The target is General stress protein: MGIFDSVFGKKDKTVKEKKELPWIQLESMDQLEAIAENSKSKTQVIYKHSSTCGISRMVLNMFTEGYDTDLDIDLYFLTIQHHRDVSNAIEDKFGVRHESPQLLVLKNGEVVFHTSHGAIADTDFTQYL

The starting antibody Fv, numbered sequentially along each chain: VH: QVQLVQSGAEVKKPGASVKVSCKAFGYTFTNHHMHWVRQAPGQGLEWVGWIKLNSGYTNYAQKFQGRVTMTRDTSISTAYMELSRLRSDDTAVYYCARGEPNKSYMGIWGQGTMVTVSS VL: DIQMTQSPSSVSASVGDRVTIACRASESYVGEVNWYQQRPGKAPQLLIYADSNLQSGVPSRFSGSGSGTDFTLTINSLQPEDFATYYCQQRFLRIYTFGGGTKLEIK

Modelled complex:
């Protein structure tokens, strides 16, 4: 635990340390096919994270803080550097230009919303449920 | 017609609090966000914070953290901003402005509420 | 926080002129910029959103462009009603920041 986390996070650190998101790790092409199929009955969200960029960590922290854990969605986490084949397949399958980091919302086998970089932290899922 | 109508001008002494209201007309209130932006006389625009109107979730500019509270009453389509421990440099026009989910712009603005803080 | 620096702070121009207003972000991660017009004694009004999209009812003489840290608002063939103060605005990680404003005055 870095000194930054212990000093800076009086209020936010308490929320961050206690808030665990219901992440499903996205690691295989078979999962990607299942996501597309499951999106026909339940909203699917793919969060593509970059492990090598500090801004990606800031974006993930802000997203985590604002995420409503009562949402009825499946929330997938993809580390781009670990599963480039899956990351590339998302672009090919859904026709959405790759960005890093990137968030995608799927319904009925299609991406109905996508955003990238800092805008991820402001995502409102209400209209996609 | 879509519009935002704010409460009237306020005169306050240093150390007091002020609560400004913003009533929405012509759209589904809870589908949007509400921003608060202030403008000191002769100065530029300064973002104070925003509230998600369905959940009540708020985010404030660092400068106002601990002094500002944003709330809403969904039954009367009204948003509120309360600023406490007022100082003379809080003298400004306070605007409410409607934000859109997943957009960065503020498309509809209230007429503004002048808040004057003087001893 | 991201700082947005507008230049010039004021400009004097005549009807029919072409005017360009610049807005520079302090960080390269600024995604998109929105522009507002504020006439004296009035609330701001959205003019351009997401760099280059005109808000409904905004005349085509207004245009916006930019990327990275550098963004511009251009007014072609200035009209009497365009004399106002113009603000840029960005959002990053839920924090919203306005530029300092550019006052456009009649010459």
């Amino acid at each position: 635990m870095g000194i930054f986390d212990s000093v800076f996070g009086k209020k936010d650190k308490t929320v961050k340390e206690k808030k665990e998101l219901p992440w499903i790790q996205l690691e295989s092409m078979d999962q990607l096919e299942a996501i597309a199929e499951n999106s026909k009955s339940k909203t699917q969200v793919i969060y593509k994270h970059s492990s090598t960029c500090g801004i990606s960590r800031m974006v993930l922290n802000m997203f985590t803080e604002g995420y409503d854990t009562d949402l009825d969605i499946d929330l997938y986490f993809l580390t781009i550097q670990h599963h480039r084949d899956v990351s590339n397949a998302i672009e090919d399958k859904f026709g959405v230009r790759h960005e890093s980091p990137q968030l995608l919302v799927l319904k009925n086998g299609e991406v109905v919303f996508h955003t990238s970089h800092g805008a991820i932290a402001d995502t409102d899922f209400t209209q996609y449920l | 017609q879509v519009q935002l109508v704010q409460s009237g001008a306020e005169v306050k002494k240093p150390g007091a609090s002020v609560k400004v209201s913003c009533k929405a007309f012509g759209y589904t209130f809870t589908n949007h966000h509400m921003h608060w932006v202030r403008q000191a006389p002769g100065q530029g625009l300064e973002w104070v914070g925003w509230i998600k109107l369905n959940s009540g979730y708020t985010n404030y500019a660092q400068k106002f953290q601990g002094r500002v509270t944003m709330t809403r009453d969904t039954s009367i389509s009204t948003a509120y901003m309360e600023l406490s421990r007022l100082r003379s440099d809080d003298t400004a026009v306070y605007y409410c402005a409607r934000g859109e989910p997943n957009k960065s712009y503020m498309g509809i603005w209230g007429q503004g509420t002048m808040v004057t803080v003087s001893s | 926080d991201i700082q947005m620096t507008q230049s010039p702070s004021s400009v004097s121009a005549s009807v029919g002129d072409r005017v360009t207003i610049a807005c520079r972000a302090s960080e390269s991660y600024v995604g998109e910029v929105n522009w507002y017009q504020q006439r004296p004694g009035k609330a701001p009004q959205l003019l351009i959103y997401a760099d280059s999209n005109l808000q409904s009812g905004v005349p085509s003489r207004f245009s916006g462009s930019g990327s990275g840290t550098d963004f511009t608002l251009t007014i072609n063939s200035l009209q009497p009603e365009d004399f106002a103060t113009y603000y840029c605005q960005q959002r990053f990680l839920r924090i919203y920041t306005f530029g300092g404003g550019t006052k456009l005055e009649i010459k």

All structures and binding outcomes here are computed predictions, not measurements.

## Variant 1

Heavy-chain Asn54 hydrogen-bonds to target Thr126, heavy-chain Pro101 rests against target Asp124, and light-chain Leu93 meets target Met58, Val59 and Met62. What follows from heavy-chain Asn54Ser + heavy-chain Pro101Tyr + light-chain Leu93Val?

The variant ranks far worse than the start, which remains the running best. No reliable pose emerges, and with three contact positions changed together, none can be singled out.

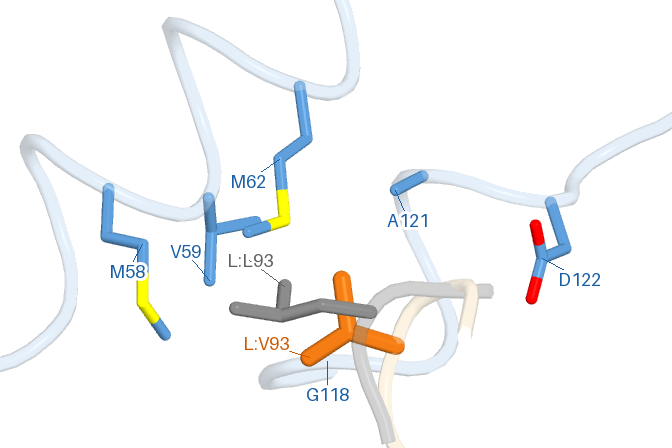
Light-chain Leu93Val near target Met58, Val59 and Met62, with the old side chain gray, the new one orange and target residues blue. Throughout, dashed lines are the polar contacts of just the one model drawn; the description keeps to bonds found in a majority of the models.

## Variant 2

Light-chain Arg94 hydrogen-bonds to the target backbone at Met62 and Ala121 and touches Asp122, while heavy-chain His32 and light-chain Tyr29 lack steady contacts. How does heavy-chain His32Tyr + light-chain Tyr29Phe + light-chain Arg94Gly fare?

The modelled interaction gets much weaker, and the mutations are dropped. The antibody cannot be placed confidently. Losing the arginine's bonds may matter, but either other mutation could be responsible.

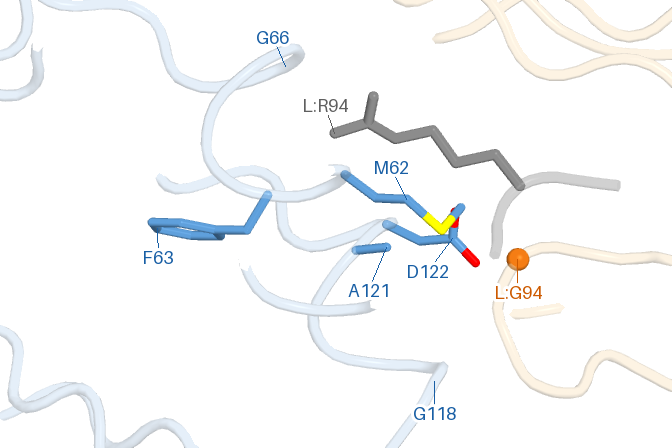
Light-chain Arg94Gly near target Met62, Ala121 and Asp122.

## Variant 3

Heavy-chain Asn102 lies against target Phe113 and Asp124, hydrogen-bonding to the latter's backbone. What does Asn102Arg do?

It is expected to hurt badly, so asparagine stays. There is no dependable pose to inspect, but a short amide probably reaches that backbone where a long, charged arginine cannot fit.

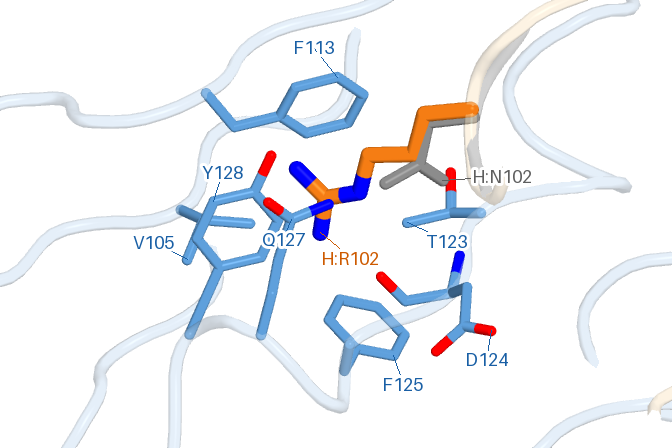
Heavy-chain Asn102Arg, overlaid on the earlier pose, near target Phe113 and Asp124.

## Variant 4

Light-chain Arg91 forms a salt bridge with target Asp122. Heavy-chain Tyr57 grazes target Glu65, and heavy-chain Lys52 has no steady partner. What comes of heavy-chain Lys52Tyr + heavy-chain Tyr57Asn + light-chain Arg91His?

The combination is predicted to diminish binding sharply and is set aside. Its pose is uncertain. Histidine, shorter and mostly neutral, would likely lose the salt bridge, though that mutation is not isolated here.

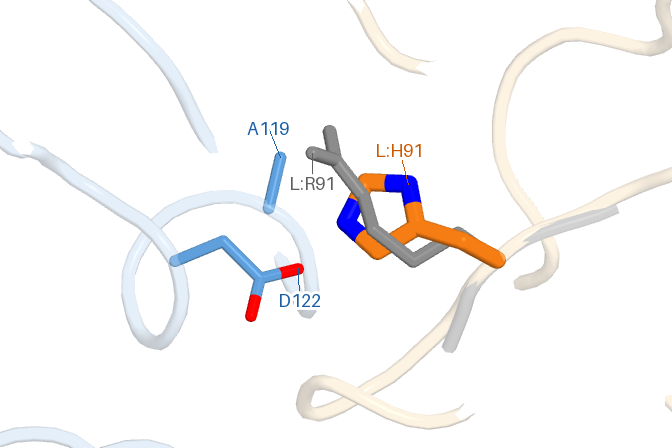
Light-chain Arg91His, overlaid on the earlier pose, near target Ala119 and Asp122.

## Variant 5

Light-chain Leu93 sits on a hydrophobic patch of target helix formed by Met58, Val59 and Met62. How does Leu93Trp compare?

It ranks far worse, and leucine is retained. The complex has no convincing pose. Tryptophan is also hydrophobic, so its bulky, rigid rings are the likelier problem.

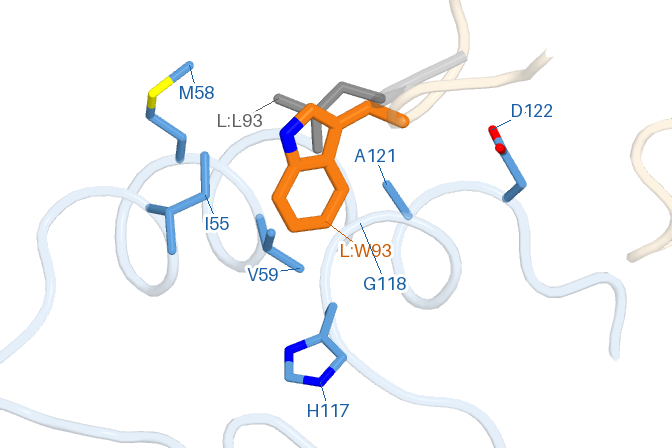
Light-chain Leu93Trp, overlaid on the earlier pose, near target Ile55, Met58 and Val59.

## Variant 6

Heavy-chain Lys52 makes no lasting contact with the target. What is the effect of Lys52Arg?

The mutation is expected to help, and this variant becomes the running best. Arginine hydrogen-bonds to the backbone of target Thr123 and leans on Asp124, while light-chain Leu93 gains contact with target Gly118. Since the charge is unchanged, the benefit probably comes from arginine's reach and its broad array of hydrogen-bond donors.

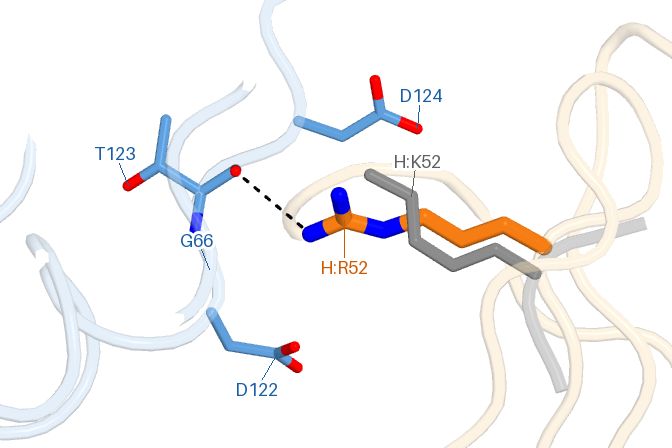
Heavy-chain Lys52Arg near target Thr123 and Asp124.

## Variant 7

Heavy-chain Pro101, in CDR-H3, rests against target Asp124. What happens with Pro101Leu?

The modelled interaction becomes far weaker, so proline stays. No trustworthy pose is found. Proline's ring may hold the loop in shape, which would also fit the result with tyrosine in variant 1.

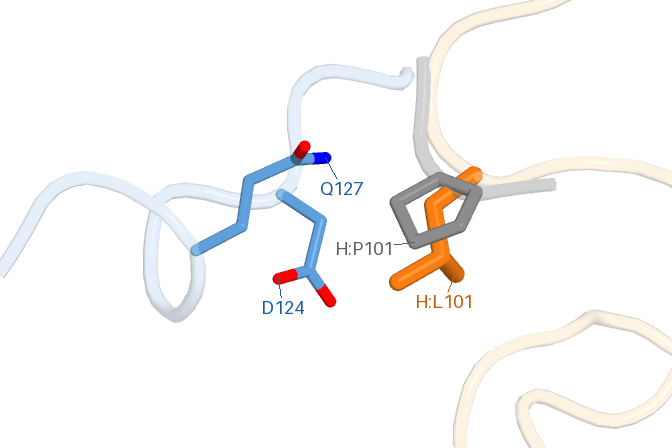
Heavy-chain Pro101Leu near target Asp124 and Gln127.

## Variant 8

Light-chain Leu93 now touches target Met58, Val59, Met62 and Gly118. What does Leu93Val do alone?

Predicted binding diminishes greatly, and the running best stands. The pose is unresolved, but valine may be too short to reach the helix. Together with the tryptophan result, this suggests a narrow tolerance for size and shape.

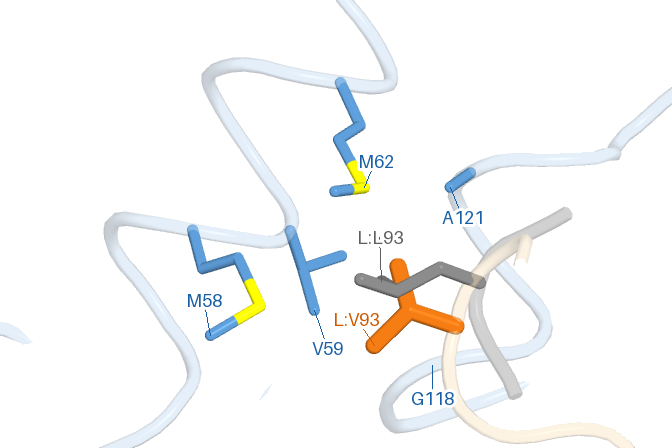
Light-chain Leu93Val near target Met58, Val59, Met62 and Gly118.

## Variant 9

Heavy-chain Asn31 has no steady contact, heavy-chain Asn54 hydrogen-bonds to target Thr126, and light-chain Arg94 lies against target Met62, Ala121 and Asp122. Where does heavy-chain Asn31Leu + heavy-chain Asn54Arg + light-chain Arg94Gly rank?

It ranks better, and all three mutations are carried forward. In a shifted pose, heavy-chain Leu31 and Arg54 both meet target Thr126, and the arginine forms a salt bridge with target Asp68. Heavy-chain Arg52 gains a hydrogen bond to the backbone of target Gly66, and heavy-chain Tyr57 settles against target Glu65 and Gly66. Light-chain Gly94 only brushes target Asp122, while light-chain Leu93 loses target Met62 and Gly118.

The new heavy-chain contacts may outweigh those losses, but no single mutation can take the credit. Light-chain Arg94Gly also appears in variant 2, with different companions and the opposite outcome.

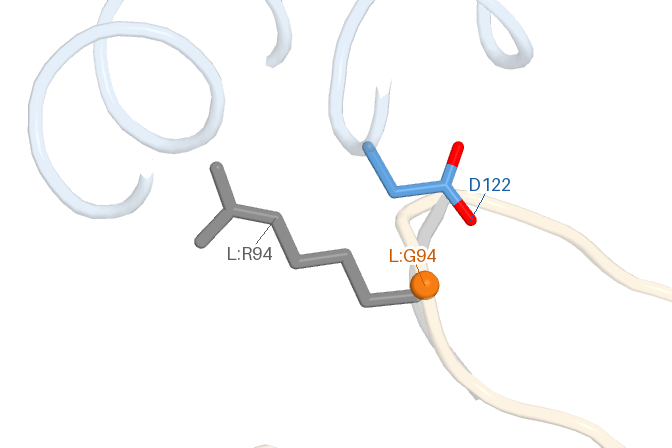
Light-chain Arg94Gly near target Asp122, with the old binder overlaid on the new pose.

## Variant 10

Heavy-chain Trp50 contacts target Asp122, heavy-chain Tyr57 covers target Glu65 and Gly66, and light-chain Leu93 meets target Met58 and Val59. What about heavy-chain Trp50Tyr + heavy-chain Tyr57Leu + light-chain Leu93Lys?

This set is expected to hurt severely and is not kept. No clear pose results. Placing lysine's charge on a hydrophobic patch is a plausible cost, although both aromatic replacements may contribute.

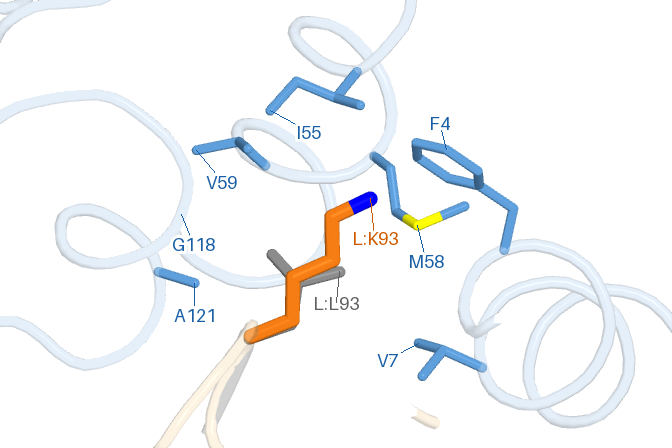
Light-chain Leu93Lys, overlaid on the earlier pose, near target Val7, Met58 and Val59.

## Variant 11

Heavy-chain Tyr57 lies over target Glu65 and Gly66. How does Tyr57Trp fare?

The ranking is about the same, so tyrosine stays. Tryptophan keeps both contacts, reaches target Met62 and hydrogen-bonds to the backbone of Glu65, while heavy-chain Pro101 regains target Asp124. These additions bring no evident gain, perhaps because either aromatic ring covers the surface adequately.

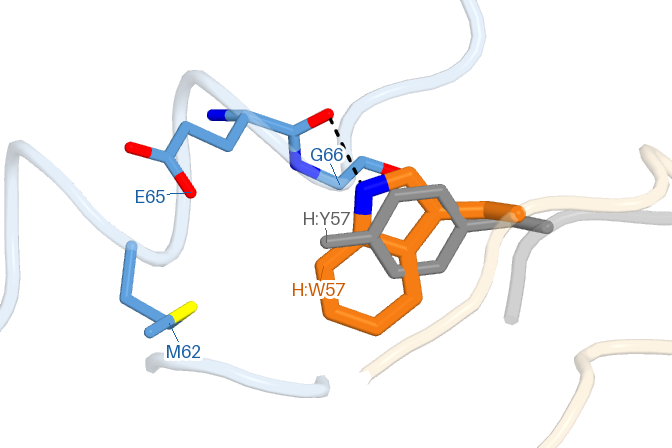
Heavy-chain Tyr57Trp near target Met62, Glu65 and Gly66.

## Variant 12

Light-chain Gly94 makes only glancing contact with target Asp122. What does Gly94Leu bring?

The modelled interaction gets much weaker, and glycine is retained. Leucine touches target Met62, Ala121 and Asp122, and its backbone hydrogen-bonds to that aspartate. Other contacts form too, but heavy-chain Trp50, heavy-chain Asn102 and light-chain Tyr29 lose target Asp122, Thr123 and Ile55, respectively. In this design, a side chain here may buy local packing at the expense of the wider fit.

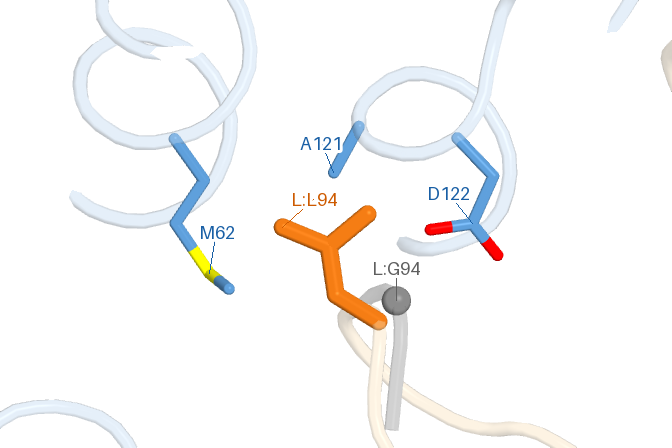
Light-chain Gly94Leu near target Met62, Ala121 and Asp122.

## Variant 13

Light-chain Phe92 nestles against target Ile3, Ile55 and Gly118. What results from Phe92Leu?

It ranks far worse and is discarded. No pose can be assigned with confidence, but leucine probably lacks the broad ring surface needed to span these residues.

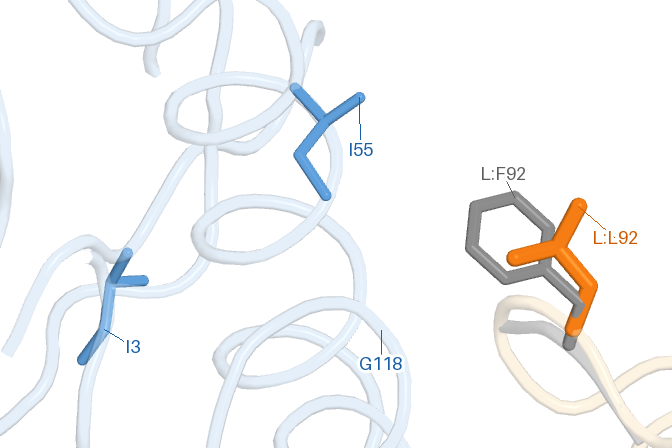
Light-chain Phe92Leu near target Ile3, Ile55 and Gly118.

## Variant 14

Light-chain Gly31, in CDR-L1, has no stable target contact. What does Gly31Glu change?

It is predicted to boost binding and joins the running best. Glutamate rests against target His117 and hydrogen-bonds to it. Its carboxylate likely offers the histidine an acceptor that glycine cannot supply.

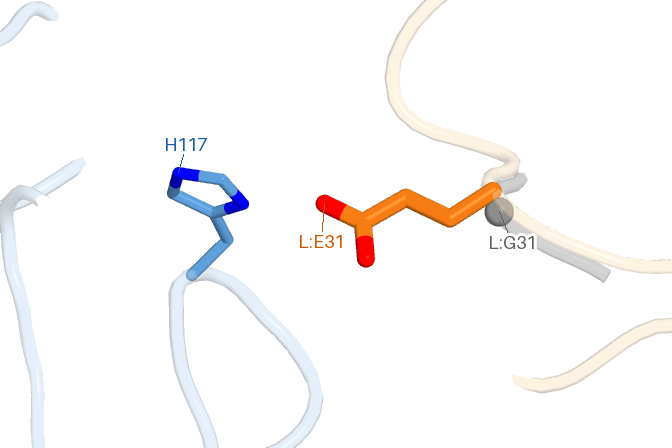
Light-chain Gly31Glu near target His117.

## Variant 15

Heavy-chain Tyr57 now hydrogen-bonds to target Lys11 as well as covering Glu65 and Gly66. How does Tyr57Arg compare?

It ranks worse, so tyrosine remains. The pose shifts, and arginine keeps only target Gly66. Heavy-chain His33 and Pro101 pick up target Asp124, but heavy-chain Trp50 loses target Asp122 and heavy-chain Arg52 loses its bond to target Gly66. Since tryptophan is tolerated, an aromatic ring seems to suit this surface better than a flexible positive side chain.

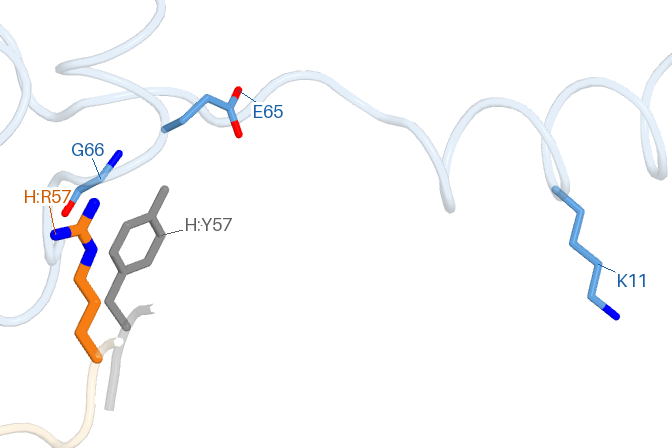
Heavy-chain Tyr57Arg near target Lys11, Glu65 and Gly66.

## What the predictions favor

Variant 14 is the overall best and ranks far better than the start. It carries heavy-chain Asn31Leu + Lys52Arg + Asn54Arg and light-chain Gly31Glu + Arg94Gly.

Its sequence is: VH: QVQLVQSGAEVKKPGASVKVSCKAFGYTFTLHHMHWVRQAPGQGLEWVGWIRLRSGYTNYAQKFQGRVTMTRDTSISTAYMELSRLRSDDTAVYYCARGEPNKSYMGIWGQGTMVTVSS VL: DIQMTQSPSSVSASVGDRVTIACRASESYVEEVNWYQQRPGKAPQLLIYADSNLQSGVPSRFSGSGSGTDFTLTINSLQPEDFATYYCQQRFLGIYTFGGGTKLEIK

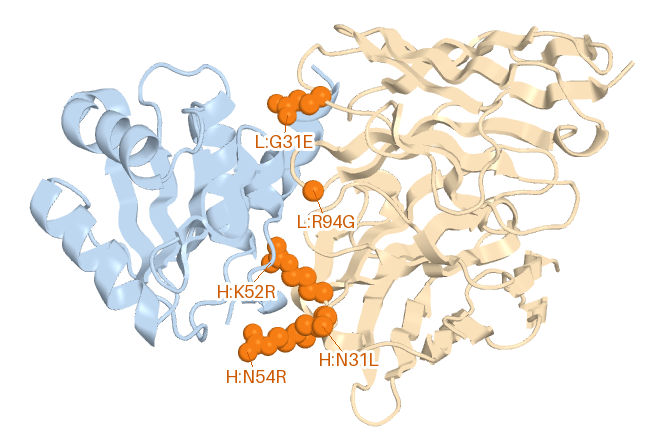
The final complex, with the target pale blue, the binder pale orange and side chains that differ from the start as orange spheres.

Against the target's hydrophobic helices, the predictions favor closely fitted nonpolar side chains: light-chain Phe92 on target Ile3 and Ile55, and light-chain Leu93 on target Val7, Met58 and Val59. They also favor an aromatic ring at heavy-chain 57, over target Glu65 and Gly66.

From target His117 to Asp124, they favor polar partners: heavy-chain Arg52 and Asn102 for backbone hydrogen bonds, and light-chain Glu31 for the histidine. Light-chain Arg91 and heavy-chain Trp50 at target Asp122, and heavy-chain Leu31 and Arg54 at target Thr126, have support only from combined mutations.

The predictions argue against resizing light-chain Leu93, shrinking light-chain Phe92, replacing heavy-chain Pro101, or putting arginine at heavy-chain 57 or 102. In the final pose they also prefer glycine to leucine at light-chain 94, even though leucine touches more of the target.